Mutating a minibinder against a Bacillaceae transposase family protein

The target, a transposase family protein from Bacillaceae: MSYSKVLSEFNIIEGVHENEHRIIIQVAKKNHPSHCPYCLLMANLYKYGTRKQMIVDIPIRSKQVILEINRKRYKCKECFTSFWEPLESVDQRRLMTTRLVKFIERETMKNKFIDVARAIGVNEKTVRNVHKDYVKDKETH

The starting binder: DDDDDFVDLLIEVALNLIEQNRDDAARRMVAQIKAYDPDSMARTKEAVRARSEIYSDEVVRRALEMLEAN

Backbone model:
Amino acid sequence: MSYSKVLSEFNIIEGVHENEHRIIIQVAKKNHPSHCPYCLLMANLYKYGTRKQMIVDIPIRSKQVILEINRKRYKCKECFTSFWEPLESVDQRRLMTTRLVKFIERETMKNKFIDVARAIGVNEKTVRNVHKDYVKDKETH
Amino acid sequence: DDDDDFVDLLIEVALNLIEQNRDDAARRMVAQIKAYDPDSMARTKEAVRARSEIYSDEVVRRALEMLEAN
């Protein structure tokens, strides 16, 4: 399928940048949070810093695709807790798009972990952990 | 195919920029699409039209105009 589902969450900052090994797309999340995730109120939130993070997506033409996100941090005026904006199309622990995680899950059912890791440009341990978590999750349902 | 996936990425980036009203950046992306595969204009237009469920009809129309203008 296309990139539409992943990129629809974001505003593209400036086109596509390509080097020998990577295709890089600088993005920022379109929508700000409507609620504080801790007190659950329709919060009066204010910006409290930013951080650049690199999110890996499915490769194109043997180059790693990177979403470079300028991720915003917010502080709640009600409970004074700060938090990073949530990313719905990203597995935030792994810094991978959810579609890449699902791609790894499918590929590791039929291919060696090392071959999958080489194809997507991540280390084998990461691929193994995605597979292990997937198999464990299927055992519960 | 890898070439189709790259064109799809560039189309998506162009549509995103049009939605933001970033017309100059969007035109640069459209020019890059045309330079990448100049013989695939019909296929490129079809791919843009296919995104009408995600982007508004106006955004899609604007993208098609940019593809046709140059």

Every structure and outcome here is a computed prediction, and none has been measured.

1. Is the binder variant Val13→Phe/Asn16→His an improvement over the starting design? No, it is predicted to be a large step backward. In the binder's first helix, Val13 rests against target Ile12, Gly15 and Val16, while Asn16 hydrogen-bonds to the backbone of target Leu7, Phe10 and Ile12. The variant cannot be placed reliably on the target, so its contacts are unknown. The rings may be too bulky for so close a fit, though neither mutation can be blamed alone. The starting design remains the parent sequence, on which the next round builds.

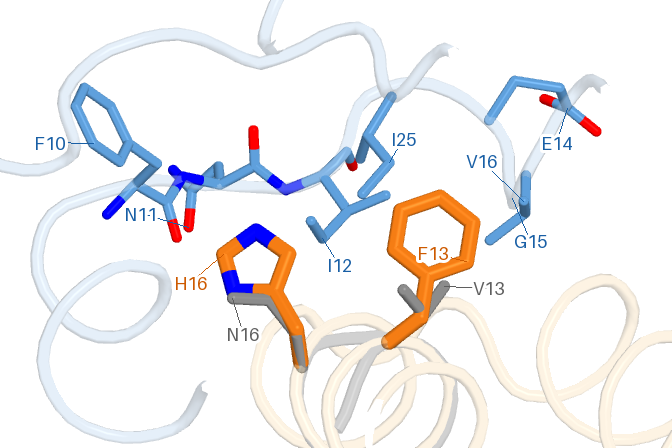
Binder Val13→Phe/Asn16→His laid onto the starting pose near target Phe10, Ile12, Gly15 and Val16, with old side chains gray, new ones orange and target residues blue. Only one of the repeated predictions is pictured each time, with dashes for its possible hydrogen bonds; the text goes by what most predictions agree on, which may be fewer bonds.

2. Does Leu9→Ile/Arg22→Ile do anything to binding at all? Yes, it is predicted to weaken it. Binder Leu9 nestles among target Tyr3, Ile25 and Ile60, and isoleucine, which branches closer to the backbone, misses Ile25. In the binder's loop, Arg22 gives up a hydrogen bond to the backbone of target Ile13 and a salt bridge with target Glu14, neither of which a hydrocarbon side chain can make. Binder Asn16 also loses its bond to target Leu7. Either mutation could be responsible, and neither is kept.

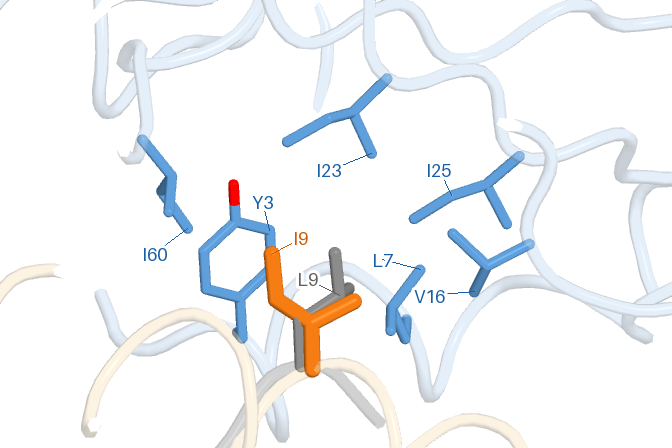
Binder Leu9→Ile among target Tyr3, Ile25 and Ile60.

3. Can we order Glu12→Ala/Arg22→Lys without worrying about losing binding? Yes, binding is expected to improve. Binder Ala12 still lies against target Tyr3 and Ser4, although glutamate's hydrogen bond to Ser4 is gone. Binder Lys22 drops the salt bridge with target Glu14 but bonds to the backbone of Ile12 as well as Ile13, and binder Ile54 now meets target Lys5. Alanine may steady the helix, and lysine's amino group may suit the backbone carbonyls, but their shares cannot be separated. This variant becomes the parent sequence.

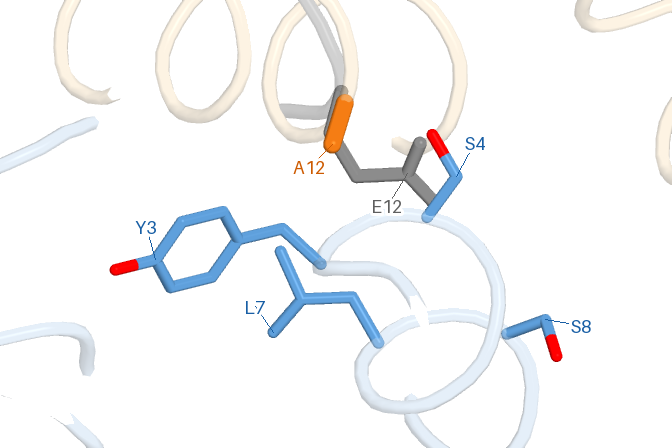
Binder Glu12→Ala beside target Tyr3, Ser4, Leu7 and Ser8.

4. True or false: Ala12→Phe makes this a weaker binder? True, it is predicted to become weaker. The ring keeps alanine's contacts with target Tyr3 and Ser4 and reaches Leu7 too. However, binder Asn16 loses its hydrogen bond to the backbone of that leucine, binder Arg51 loses its bond to target Ser4, and binder Asp5 leaves target Ile60. Extra bulk here seems to unsettle the surrounding interface, so Ala12 stays.

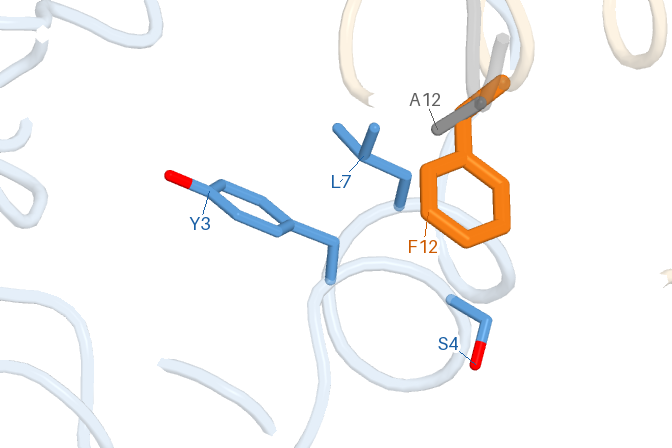
Binder Ala12→Phe beside target Tyr3, Ser4 and Leu7.

5. How does Leu9→Phe/Asn16→Leu alter the way the binder recognises the target? Predicted recognition worsens sharply. Binder Leu16 lies against target Leu7, Phe10 and Ile12, but lacks the amide with which asparagine bonds to their backbone. Binder Phe9 keeps target Tyr3 and Ile60 and trades Ile25 for Val16 and Ile23, which in turn lose touch with binder Leu10 and Phe6, respectively. Both the missing hydrogen bonds and the ring's crowding of its neighbours are plausible costs. The parent sequence stands.

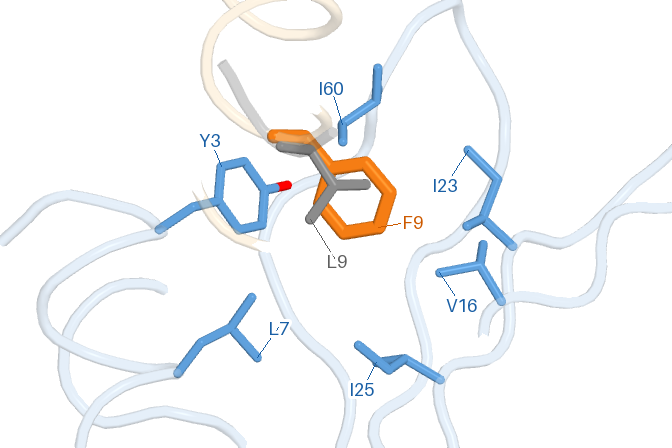
Binder Leu9→Phe among target Tyr3, Val16, Ile23, Ile25 and Ile60.

6. Suppose we introduce Leu9→Lys: what happens to binding? Predicted binding falls steeply. Binder Leu9 occupies the hydrophobic patch formed by target Tyr3, Ile25 and Ile60, whereas the lysine variant has no dependable bound arrangement. Burying a charge strips away its water, and these residues offer no opposite charge in return, which probably explains the loss. Leucine is retained.

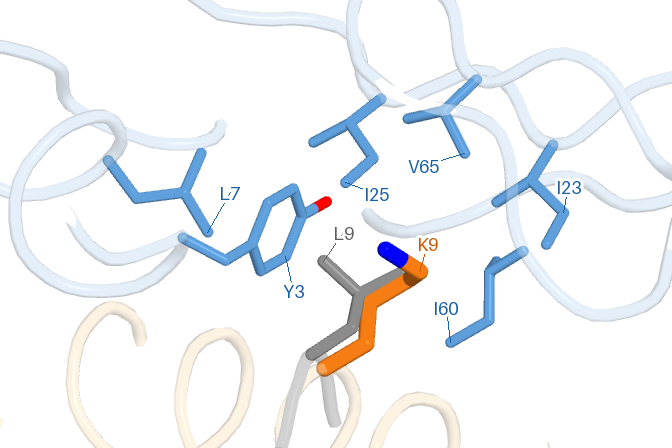
Binder Leu9→Lys with target Tyr3, Ile23, Ile25 and Ile60.

7. Is Asp8→Ile an improvement over the parent sequence? No, it is predicted to be on par. Either side chain at this position in the binder's first helix only grazes target Tyr3. Elsewhere, binder Leu17 and Arg28 pick up contacts with target Glu14, while binder Ala12 loses target Tyr3. A hydrophobic residue apparently earns little where it has so little surface to cover, and the mutation is not carried forward.

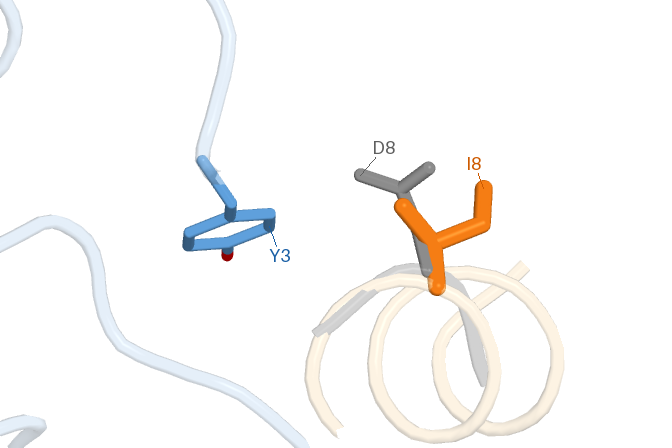
Binder Asp8→Ile near target Tyr3.

8. Does Phe6→Met have any effect on binding? Not really, the prediction is neutral. Binder Phe6 lies against target Ile23, Ile60 and Arg61, and methionine holds on to the isoleucines while letting the arginine go. This suggests that covering the hydrophobic surface is the main job here, and that a flexible nonpolar chain does it about as well as a ring. The parent sequence keeps Phe6.

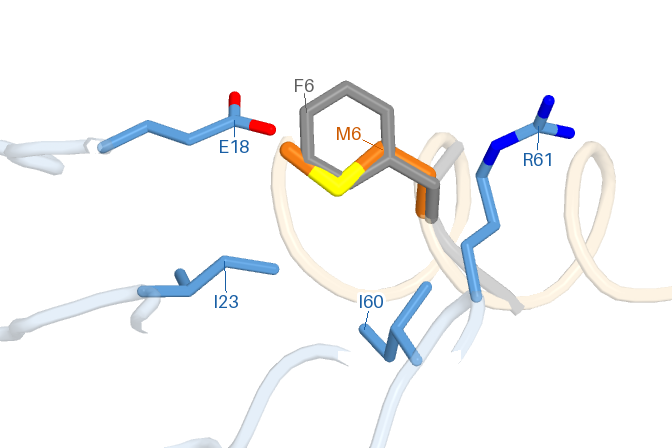
Binder Phe6→Met beside target Ile23, Ile60 and Arg61.

9. Could we order Asp2→Glu without fear of losing binding? Yes, binding is expected to hold steady. Near the start of the first helix, binder Asp2 touches target Arg61 and hydrogen-bonds to its backbone. The longer glutamate keeps the touch but loses the bond. A hydrogen bond so close to the chain's end, where water can probably substitute, may be worth little. Asp2 remains.

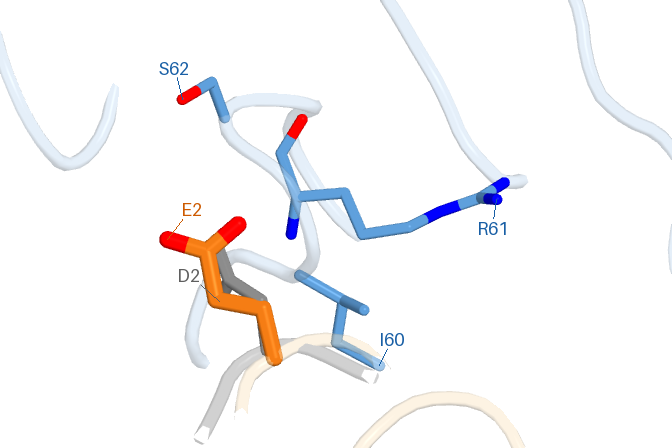
Binder Asp2→Glu near target Ile60, Arg61 and Ser62.

10. True or false: Asn16→Glu weakens the binder's hold on the target? True, and the predicted loss is large. Binder Glu16 touches target Leu7 and Ile12, bonds to the backbone of Ser8 and forms a salt bridge with Lys30. Yet asparagine's bonds to the backbone of target Leu7, Phe10 and Ile12 vanish, as does the bond from binder Lys22 to target Ile13. An amide both donates and accepts hydrogen bonds, while a carboxylate only accepts. The need for a compact amide would also fit the results with histidine and leucine, and Asn16 stays.

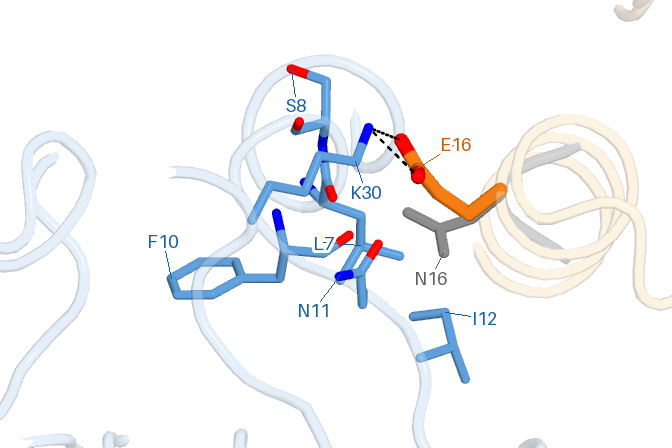
Binder Asn16→Glu among target Leu7, Ser8, Phe10, Ile12 and Lys30.

11. How does Arg51→Asn change recognition of the target? Recognition is predicted to improve. From the binder's third helix, Arg51 hydrogen-bonds to target Ser4, and Asn51 does the same, so the contacts do not explain the gain. One possibility is that a shorter side chain gives up less freedom of movement in making the bond. The new parent sequence carries Asn51 along with Ala12 and Lys22.

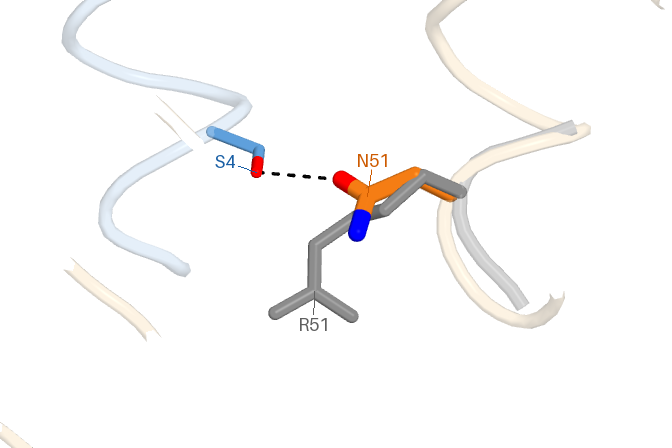
Binder Arg51→Asn beside target Ser4.

12. If we introduce Asp37→Ala, what happens to binding? Predicted binding stays put. Position 37 sits in a binder loop, where neither aspartate nor alanine makes lasting contact with the target. Removing this charge therefore takes no partner away from the interface, and the parent sequence is left as it is.

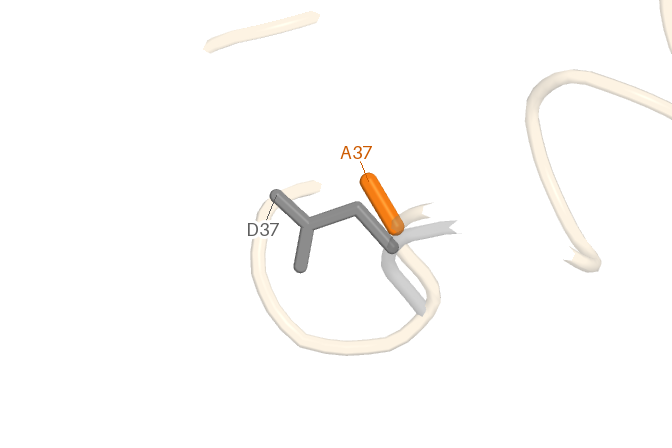
Binder Asp37→Ala, with no target residue close enough to be drawn.

13. Is Ala12→Gln/Leu17→Glu an improvement over the parent sequence? No, it is predicted to be a major step backward. Binder Gln12 adds target Leu7 to alanine's contacts with Tyr3 and Ser4, as phenylalanine does in round 4. Binder Leu17 leans on target Ile12 and Glu14, but glutamate leaves both and merely brushes Gly15, perhaps repelled by the like charge of Glu14. Binder Val13, Asn51 and Ile54 also lose target Gly15, Ser4 and Lys5, respectively. Both mutations may contribute, and both are dropped.

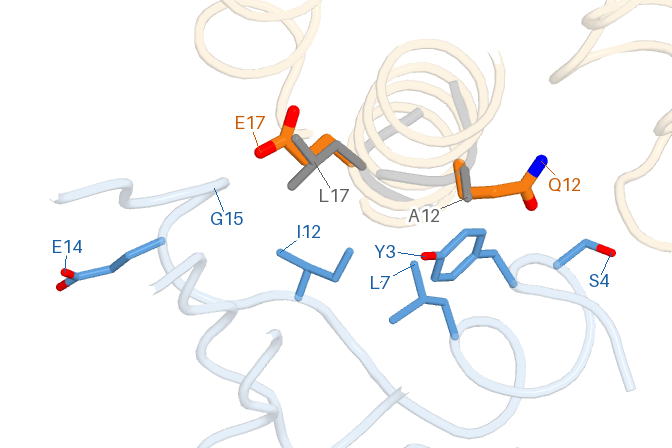
Binder Ala12→Gln/Leu17→Glu with target Tyr3, Ser4, Leu7, Ile12, Glu14 and Gly15.

14. Does Val60→Ile in the binder do anything to binding? Not really, its computed effect is neutral. This position belongs to the binder's fourth helix and has no persistent contact with the target before or after. Slightly enlarging a nonpolar side chain there seems to leave the interface alone. The binder keeps Val60.

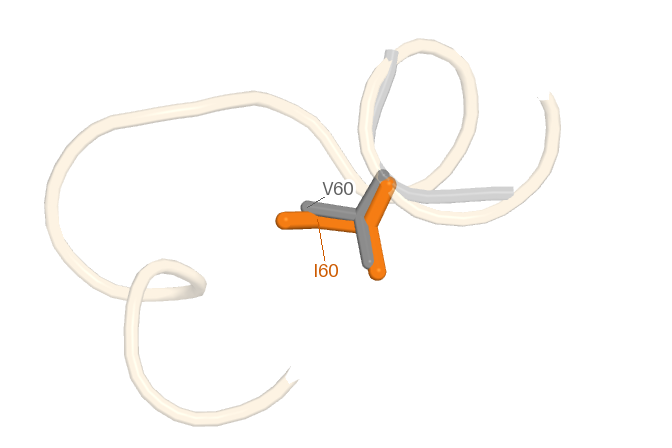
Binder Val60→Ile, with no target residue near enough to show.

15. Can we order Leu9→Tyr without putting binding at risk? No, binding is expected to drop. Binder Tyr9 keeps leucine's partners, target Tyr3, Ile25 and Ile60, and adds target Leu7 and Val65. Binder Met29 gains target Gly15, while binder Asp2 loses its bond to the backbone of target Arg61. Touching more residues need not mean fitting better, and the large ring or its polar hydroxyl may sit poorly in this patch. Together with the isoleucine, phenylalanine and lysine variants, this suggests that both leucine's shape and its nonpolar character matter. Leu9 stays.

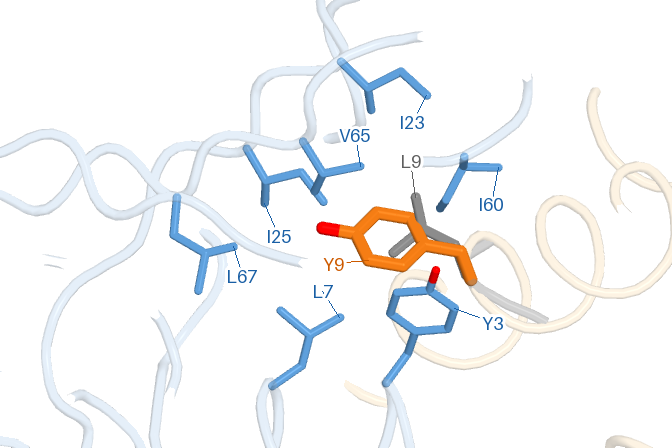
Binder Leu9→Tyr among target Tyr3, Leu7, Ile25, Ile60 and Val65.

16. True or false: Phe6→Met/Ala25→Asn gives a weaker binder? False, its predicted binding barely shifts. Binder Met6 again covers target Ile23 and Ile60 without reaching Arg61. In the binder's second helix, Ala25 hardly meets target Glu14, whereas asparagine rests against it and hydrogen-bonds to its backbone. Binder Asp8 and Met29 also gain target Tyr3 and Gly15, respectively. Since methionine alone is neutral in round 8, there is little sign of a gain masking a loss. Neither mutation is adopted.

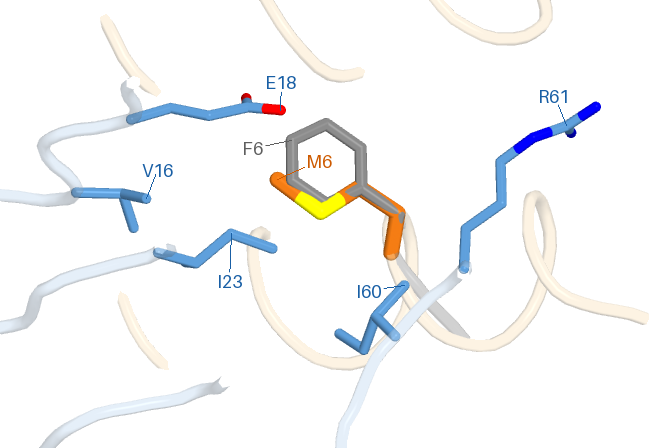
Binder Phe6→Met near target Val16, Ile23, Ile60 and Arg61.

17. How does Ala25→Asn/Glu46→Ala affect the way the binder recognises the target? Predicted recognition is essentially unchanged. Binder Asn25 again turns a glancing contact with target Glu14 into closer packing and a backbone hydrogen bond, and binder Met29 reaches target Gly15. Position 46, in the binder's third helix, has no stable target partner as glutamate or as alanine. The added contacts bring no evident benefit, so the parent sequence stands.

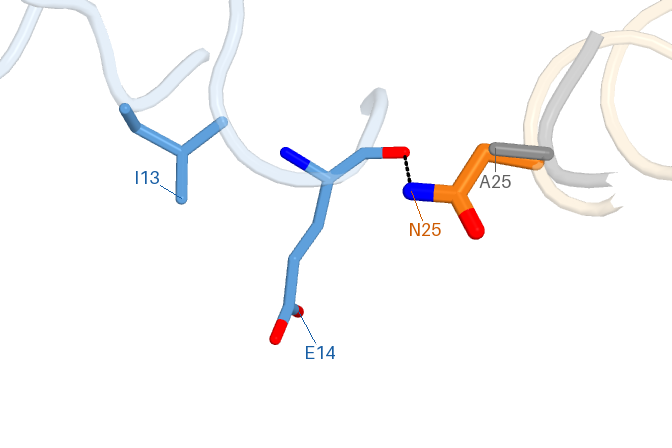
Binder Ala25→Asn beside target Ile13 and Glu14.

18. Suppose we make Tyr36→Leu: what becomes of binding? It is predicted to stay about where it is. In the binder's second helix, tyrosine and leucine alike only skim target Arg61. Binder Asp3 gains a salt bridge with that arginine, and binder Met29 touches target Gly15. Salt bridges open to water often add little, which may be the case here. Tyr36 is retained.

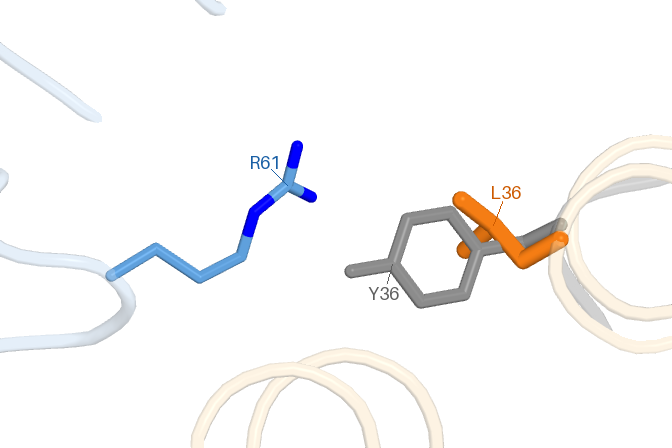
Binder Tyr36→Leu near target Arg61.

19. Is Ala25→Asn on its own an improvement over the parent sequence? No, the prediction puts it on par. Where binder Ala25 scarcely reaches target Glu14, asparagine once more bonds to that residue's backbone. The new bond may do no more than repay the bonds to water that are broken to form it, which fits rounds 16 and 17 too. Ala25 stays.

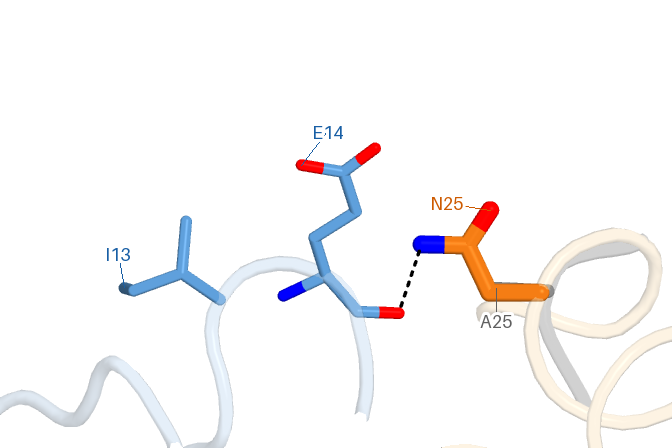
Binder Ala25→Asn with target Ile13 and Glu14.

The best design overall is the parent sequence from round 11. It carries Glu12→Ala/Arg22→Lys/Arg51→Asn, is predicted to bind better than the starting design, and has a confidently modelled interface.

Its sequence: DDDDDFVDLLIAVALNLIEQNKDDAARRMVAQIKAYDPDSMARTKEAVRANSEIYSDEVVRRALEMLEAN

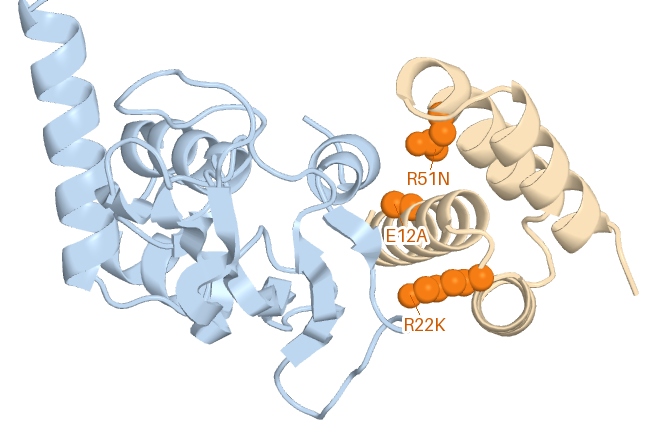
The whole final complex, with the target pale blue, the binder pale orange and the side chains that differ from the start as orange spheres.

What, then, does this target want from a binder? The predictions favor a first helix that combines well-fitted hydrophobic side chains with hydrogen bonds to the target's backbone. The clearest preferences are leucine at binder position 9, against target Tyr3, Ile25 and Ile60, and asparagine at binder position 16, bonding to the backbone of target Leu7, Phe10 and Ile12. Binder position 6 accepts either phenylalanine or methionine over target Ile23 and Ile60. Binder Val13 and Leu17 cover target Ile12 and look worth keeping, although each is changed only alongside another mutation.

Around that core, the predictions favor a small alanine at binder position 12, paired with a lysine at 22 that reaches the backbone of target Ile12 and Ile13. At binder position 51, facing target Ser4, they prefer asparagine to arginine. They argue against rings or a positive charge at binder position 9, bulk at 12 and replacement of the asparagine at 16, and less certainly against a ring at 13 or an acid at 17. The mutations tried at binder positions 2, 8, 25, 36, 37, 46 and 60 make little predicted difference, even when they add contacts, so preserving the fit of the core comes first.